Point mutations in a minibinder against the TipAS antibiotic-recognition domain

The target is the TipAS antibiotic-recognition domain-containing protein, with this sequence: MVRPEAGTAALEHEIMAERASSLNAAEARVKKAVAGLASGADRQHWLEEARQAVWAYFVQRELIGFRRHHEVIQDLNIPSEVLAGLGASPAKGK

The starting design is a 70-residue minibinder: MDDDDDAVKKAERKIRIMAIIFRIILDIIIEILKKMYKESGMSIKEAREIYRKLNEAVHEILQYIYQKLL

Here is the predicted structure of the unmutated complex.
Amino acid sequence: MVRPEAGTAALEHEIMAERASSLNAAEARVKKAVAGLASGADRQHWLEEARQAVWAYFVQRELIGFRRHHEVIQDLNIPSEVLAGLGASPAKGK
Amino acid sequence: MDDDDDAVKKAERKIRIMAIIFRIILDIIIEILKKMYKESGMSIKEAREIYRKLNEAVHEILQYIYQKLL
């Protein structure tokens, strides 16, 4: 039942596959939210969802090793108003 | 005033910090899973499922912290 010399390569491959799966899901979430925002319906909901989805997507990209996100912003047509809300810690002294 | 460039830079910086914290936590989880896999006979399927659940939980906590506290 013990595998002292088997190594962990198979487990590491499965973890990498899980990270790739999570990244793909995060990208799809961004695409859906950007499309929802473009529809013109329920704008505040889709703006908030898009900001959350993009945040999650960028975190997943950083985890895998991507440090720049400008290409995916262009490729996914992420609006600037979505980006403006990602790191805004605006006046919280309200 | 046009502060869009500053907002994007602040977002990228904060996201990078959160991702570093996330990576540190996940690296600890991965090391524990590797040890359990080697020592306890845990299946790869079980280990991957545990990783998936913990990854999701940590991500949700970090996103909550980011949105509510930062």
């Amino acid at each position: 039942m013990v595998r002292p010399e088997a190594g962990t390569a198979a487990l590491e491959h499965e973890i990498m596959a899980e990270r790739a799966s999570s990244l793909n899901a995060a990208e799809a979430r961004v695409k859906k939210a950007v499309a929802g925002l473009a529809s013109g319906a329920d704008r505040q909901h889709w703006l908030e969802e898009a900001r959350q989805a993009v945040w999650a997507y960028f975190v997943q990209r950083e985890l895998i090793g991507f440090r720049r996100h400008h290409e995916v912003i262009q490729d996914l047509n992420i609006p600037s108003e979505v980006l403006a809300g990602l790191g805004a810690s605006p006046a919280k002294g309200k | 005033m046009d502060d869009d460039d500053d907002a994007v830079k602040k977002a990228e910086r904060k996201i990078r910090i959160m991702a570093i914290i996330f990576r540190i936590i996940l690296d600890i989880i991965i090391e524990i899973l590797k040890k359990m896999y080697k020592e306890s006979g845990m299946s790869i399927k079980e280990a991957r499922e545990i990783y998936r659940k913990l990854n999701e939980a940590v991500h949700e906590i970090l996103q909550y912290i980011y949105q509510k506290l930062l």

Every structure and effect described here is computed, and none has been confirmed by experiment.

The first mutant is D27E, in the binder's first helix, where D27 only grazes the target's R19. Predicted binding is essentially unchanged relative to the starting design, which remains the reference, meaning the best design so far. E27 makes no steady contact with the target. An acid near an arginine might look like a salt bridge in waiting, but one extra methylene does not produce one here.

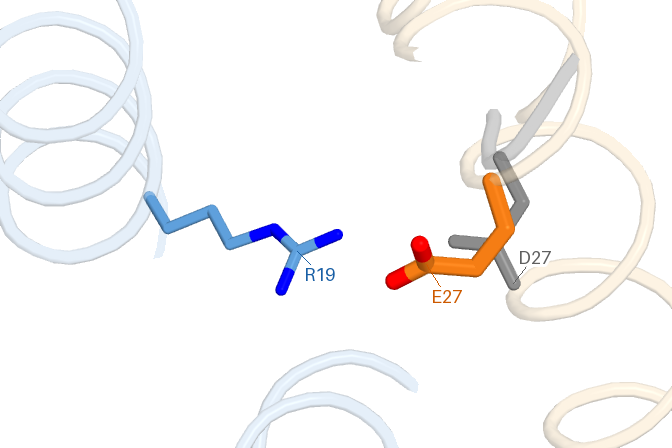
D27E beside the target's R19, with the old side chain in gray, the new one in orange and target residues in blue. In every panel, a dashed line is a polar contact in that particular model; a bond that most other predictions lack is treated as absent in the text.

Next is K14R, also in the first helix. The binder's K14 donates a hydrogen bond to the backbone of G87, in a target loop. Against the reference, K14R is predicted to give a poorer binder, so the lysine stays. R14 only brushes G87, and the hydrogen bond is gone. The charge is the same, so the likely problem is geometry: the longer side chain and its flat guanidinium group do not meet the backbone as the lysine amine does.

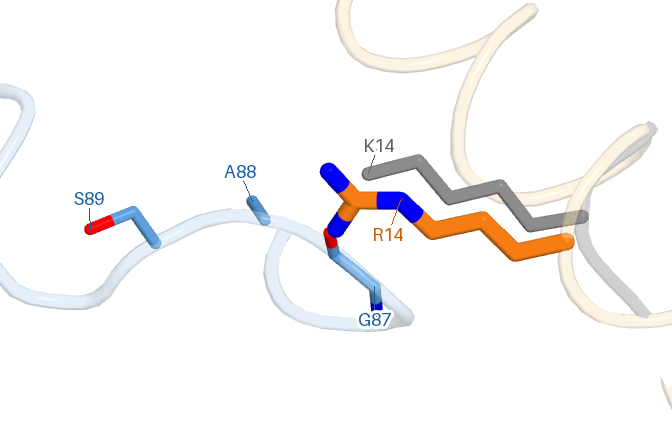
K14R with the target's G87, A88 and S89.

R16N replaces a first-helix arginine that forms a salt bridge with the target's E62. It also lies against the target's R67 and hydrogen bonds to its backbone, despite the like charges. The mutant's predicted affinity is lower than that of the reference. N16 hardly reaches E62 and loses R67 altogether. Asparagine is short and neutral, and any relief from separating two positive charges apparently fails to pay for the lost interactions.

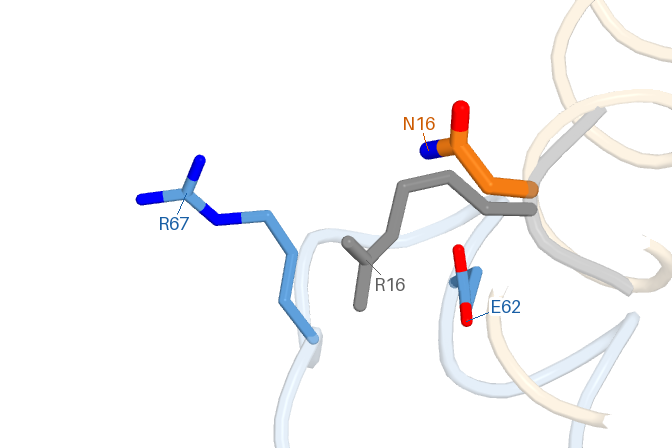
R16N with the target's E62 and R67.

R48Y is in the binder's second helix. R48 lies across the target's E14, A17 and E18 and makes salt bridges to both glutamates. Binding is computed to weaken relative to the reference. Y48 still rests on both glutamates and hydrogen bonds to E18, but a neutral ring cannot form salt bridges, which probably explains the drop. Elsewhere, the binder's R23 loses its hydrogen bond to the backbone of target L63, and binder I44 and H59 lose contact with target E14 and V59, respectively.

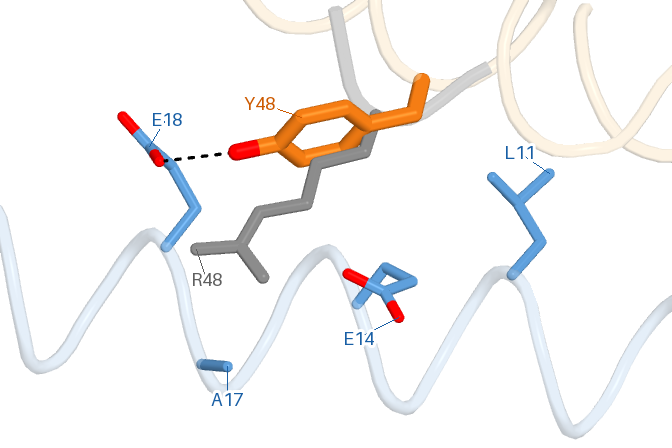
R48Y with the target's L11, E14, A17 and E18.

R48A cuts the same arginine, with its two salt bridges, down to a methyl group. This is predicted to leave the design a weaker binder than the reference. A48 has almost no contact with the target's E14 and E18, and the binder's R23 comes away from target L63. A bulky neutral residue and a small one both fall short, which suggests that this acidic patch wants a positive partner.

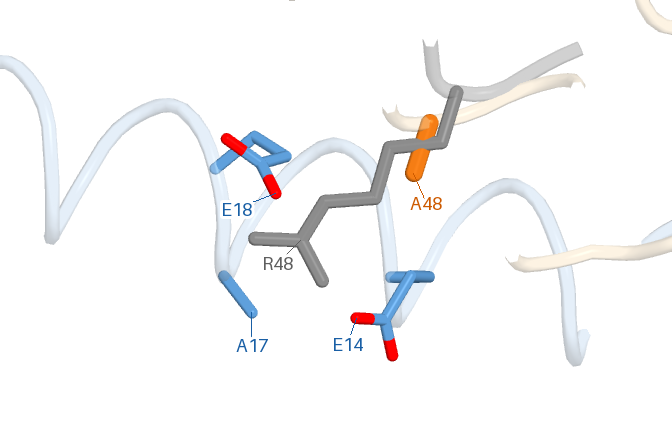
R48A with the target's E14, A17 and E18.

Y51E changes a second-helix tyrosine that sits against the target's I15 and E18 and hydrogen bonds to its R19. Predicted affinity is far lower than for the reference. E51 keeps contact with I15 and even forms a salt bridge with R19, but it no longer touches E18, and the binder's R23 loses a hydrogen bond to the backbone of target E62. The ring's broad packing surface is probably what is missed, and a new negative charge near E18 may add to the cost. Gaining a salt bridge does not guarantee a better interface.

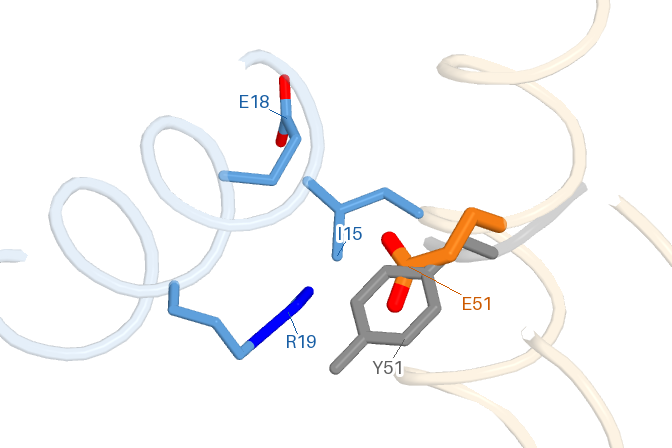
Y51E with the target's I15, E18 and R19.

R16I puts a branched hydrophobic residue in place of the arginine that engages the target's E62 and R67. The prediction is weaker binding relative to the reference. I16 makes only glancing contact with E62, and the hydrogen bond from binder R23 to the backbone of target L63 disappears too. Like asparagine, isoleucine lacks both the reach and the charge that seem to matter here.

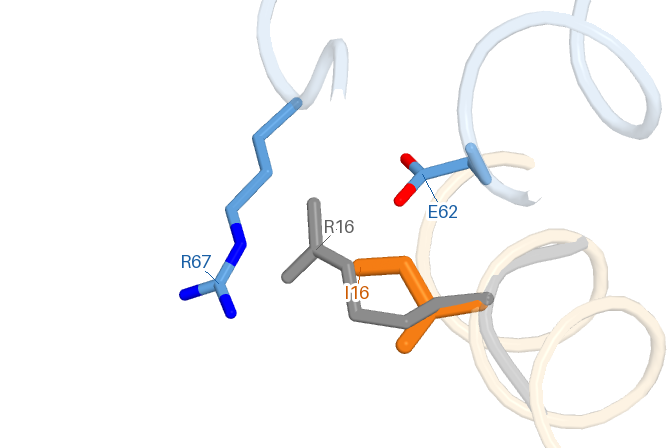
R16I with the target's E62 and R67.

R48K keeps the positive charge at the position where arginine bridges the target's E14 and E18. Against the reference, the mutant is expected to be a poorer binder, and R48 is retained. K48 forms a salt bridge with E14, but merely rests against E18 and loses A17. So charge alone seems insufficient. Arginine's wide guanidinium group can serve two carboxylates at once, which none of the three replacements manages.

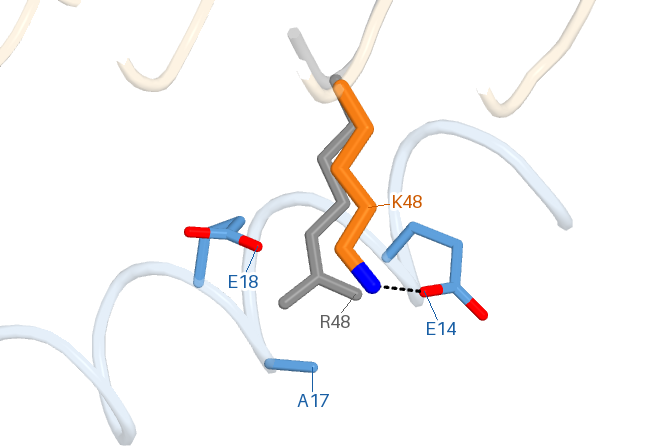
R48K with the target's E14, A17 and E18.

G41Q is in the loop between the binder's helices, where G41 has no lasting contact with the target. Modelled affinity is similar to that of the reference, and the mutation is not carried forward. Q41 makes no lasting contact either, so the added side chain presumably has nothing to contribute to the interface.

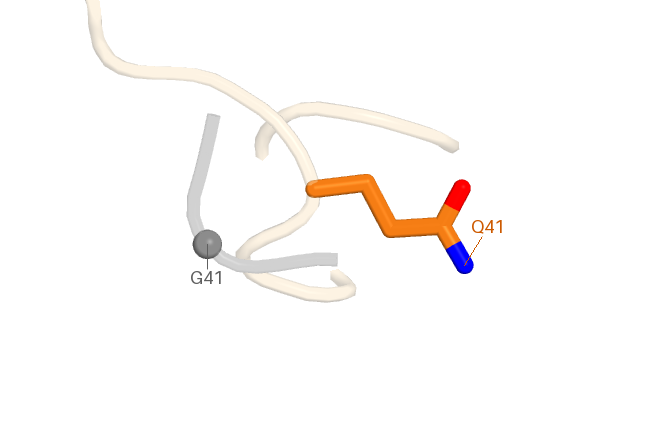
G41Q, with the old binder laid onto the new pose and no target residue close enough to be drawn.

I15M alters a first-helix residue that nestles against the target's W55, F58 and V59. Predicted binding weakens relative to the reference. M15 keeps W55 and F58 but loses V59. Both side chains are hydrophobic, so this looks like a matter of shape: branched isoleucine covers all three partners, while the linear, more flexible methionine covers only part of the patch.

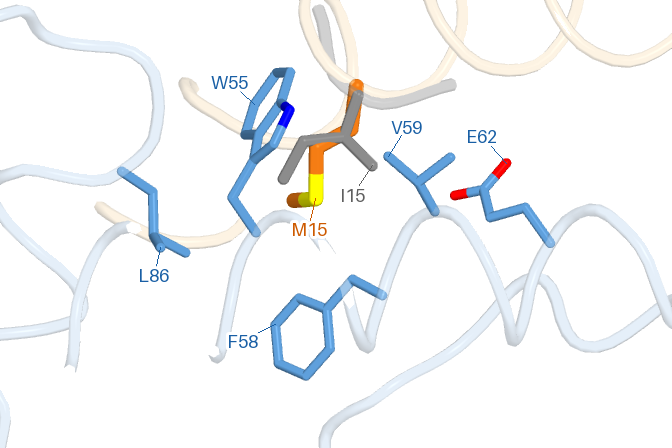
I15M with the target's W55, F58, V59, E62 and L86.

Q63W is in the second helix, where the binder's Q63 touches only the target's W55. This mutation is predicted to make a better binder, and the mutant becomes the new reference. W63 contacts the target's R51, Q52, W55 and L86. In the first helix, binder A7 gains contact with target A88, and binder A11 with G87 and A88, although binder H59 loses W55. The large indole ring probably covers surface that glutamine leaves unused, and it may help the binder settle against the neighboring target loop.

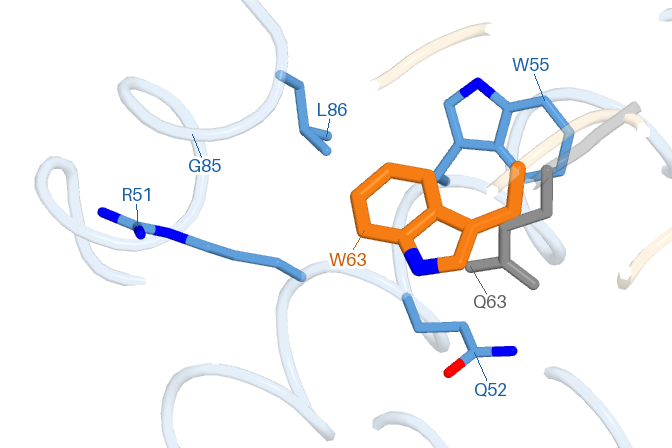
Q63W with the target's R51, Q52, W55, G85 and L86.

L33I, made on the Q63W background, changes a first-helix leucine that just skims the target's L11. Predicted affinity is about the same as for the reference, so L33 stays. I33 skims L11 in the same way. Further off, the binder's E12 gains a salt bridge with target R68 and a hydrogen bond to the backbone of H69, while binder A19, L26 and Y37 each lose a contact. These shifts may offset one another, and the position itself seems too peripheral for the branching to matter.

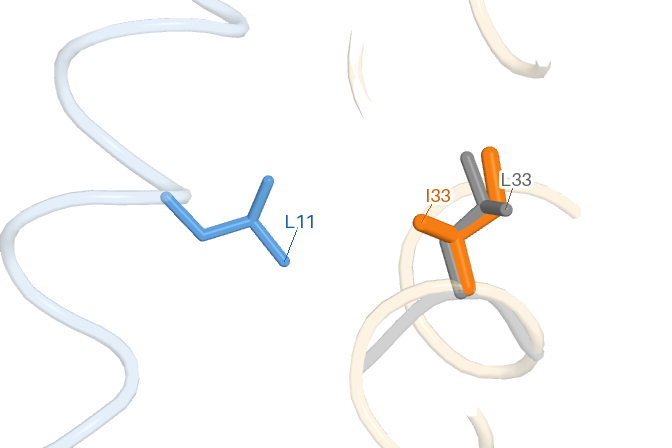
L33I with the target's L11.

M18L replaces a first-helix methionine that lies against the target's W55. Binding is computed to be much weaker relative to the reference. L18 still touches W55, so the local contacts do not explain the size of the drop. Binder A11 loses target G87 and A88, and binder A19 loses target V59, while binder V8 gains I73 and binder K14 regains its hydrogen bond to G87. One possibility is that the shorter, forked leucine fits the tryptophan differently and shifts the helix.

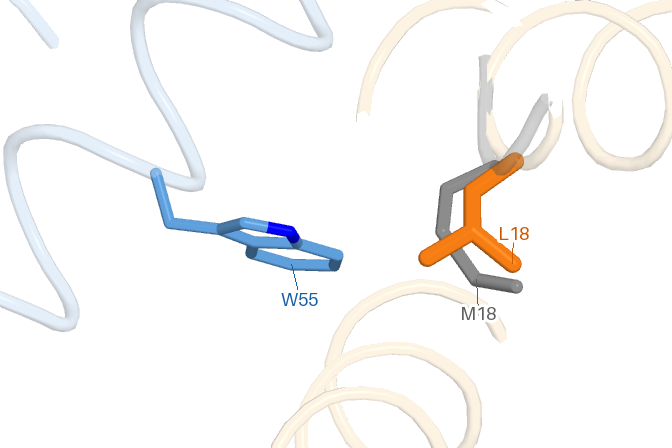
M18L with the target's W55.

R16I comes up again, now alongside Q63W. In this reference, R16 still makes its salt bridge to the target's E62 and its hydrogen bond to the backbone of R67. The mutation is predicted to leave a poorer binder than the reference. I16 once more has only marginal contact with E62, and binder A19 loses target V59. Seeing the same result on two backgrounds supports the idea that the arginine's polar contacts matter in their own right.

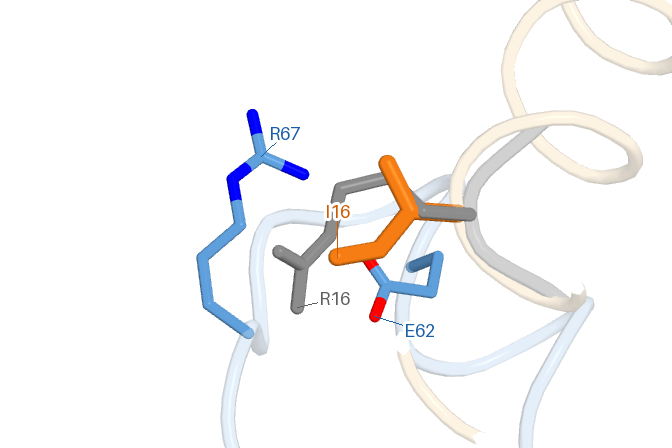
R16I on the Q63W background, with the target's E62 and R67.

L62V shortens a second-helix leucine that also rests on the target's W55. The mutant's predicted affinity is far below that of the reference. V62 keeps contact with W55, but binder A7 and A11 both lose target A88. Those changes alone hardly account for so large an effect. Valine is smaller and less favorable in a helix than leucine, so it may loosen the packing around W55 or within the binder itself.

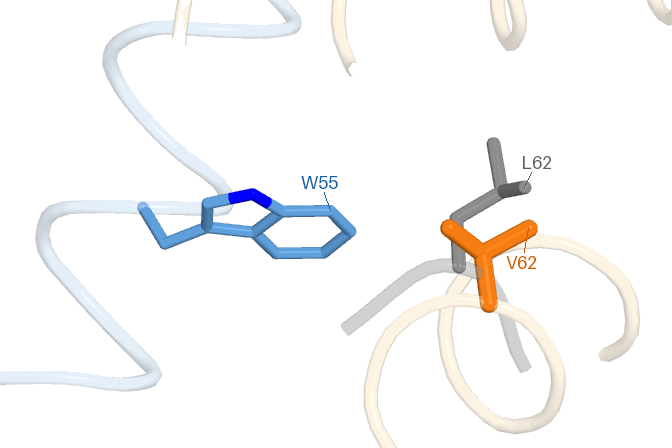
L62V with the target's W55.

H59L changes a second-helix histidine that, in the reference, contacts the target's A56, V59 and Q60. Predicted binding improves, and this mutant becomes the reference. L59 keeps V59 and Q60 and trades A56 for W55. Elsewhere, binder E12 gains a hydrogen bond to the backbone of target H69, and binder A11 loses G87. A nonpolar leucine probably suits the greasy surface of W55 and V59 better than a polar imidazole does.

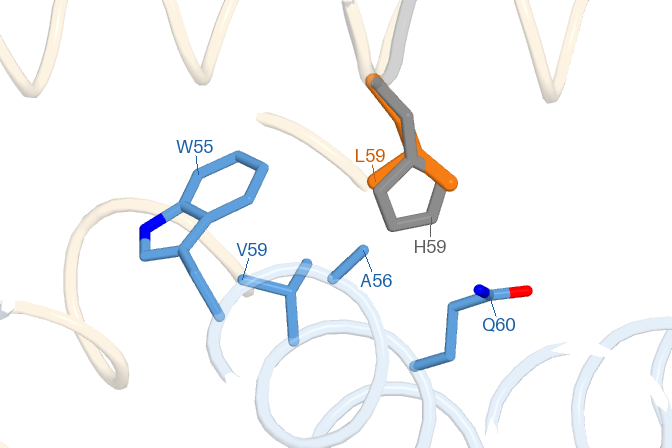
H59L with the target's W55, A56, V59 and Q60.

The best design overall is H59L/Q63W, which has a confidently modelled interface and is predicted to bind far better than the starting design. Its sequence is: MDDDDDAVKKAERKIRIMAIIFRIILDIIIEILKKMYKESGMSIKEAREIYRKLNEAVLEILWYIYQKLL

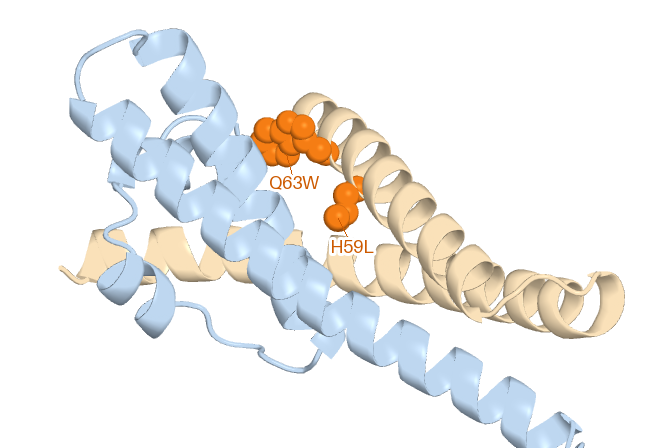
The final complex, with the target in pale blue, the binder in pale orange and the side chains changed by H59L/Q63W as orange spheres.

For this target, the predictions favor a closely fitted hydrophobic cluster around its W55. On the binder, that means isoleucine at 15, methionine at 18, leucine at 59 and 62, and tryptophan at 63. Both gains come from replacing a polar residue at this site with a more hydrophobic one. Binder Y66 also lies on W55, and F22, L26 and I30 extend the nonpolar face along the target's V59, L63 and I15, though these four are untested.

Around that cluster, the predictions favor arginine at binder position 48 for the target's E14 and E18, arginine at 16 for its E62 and the backbone of R67, and tyrosine at 51 against its I15, E18 and R19. Lysine is preferred to arginine at 14, although its hydrogen bond is absent from the final model. The substitutions tried at the peripheral positions 27, 33 and 41 make little difference. What the predictions argue against is replacing either key arginine, putting an acid at 51, and assuming that conservative swaps are safe, since I15M is unfavorable and M18L and L62V strongly so.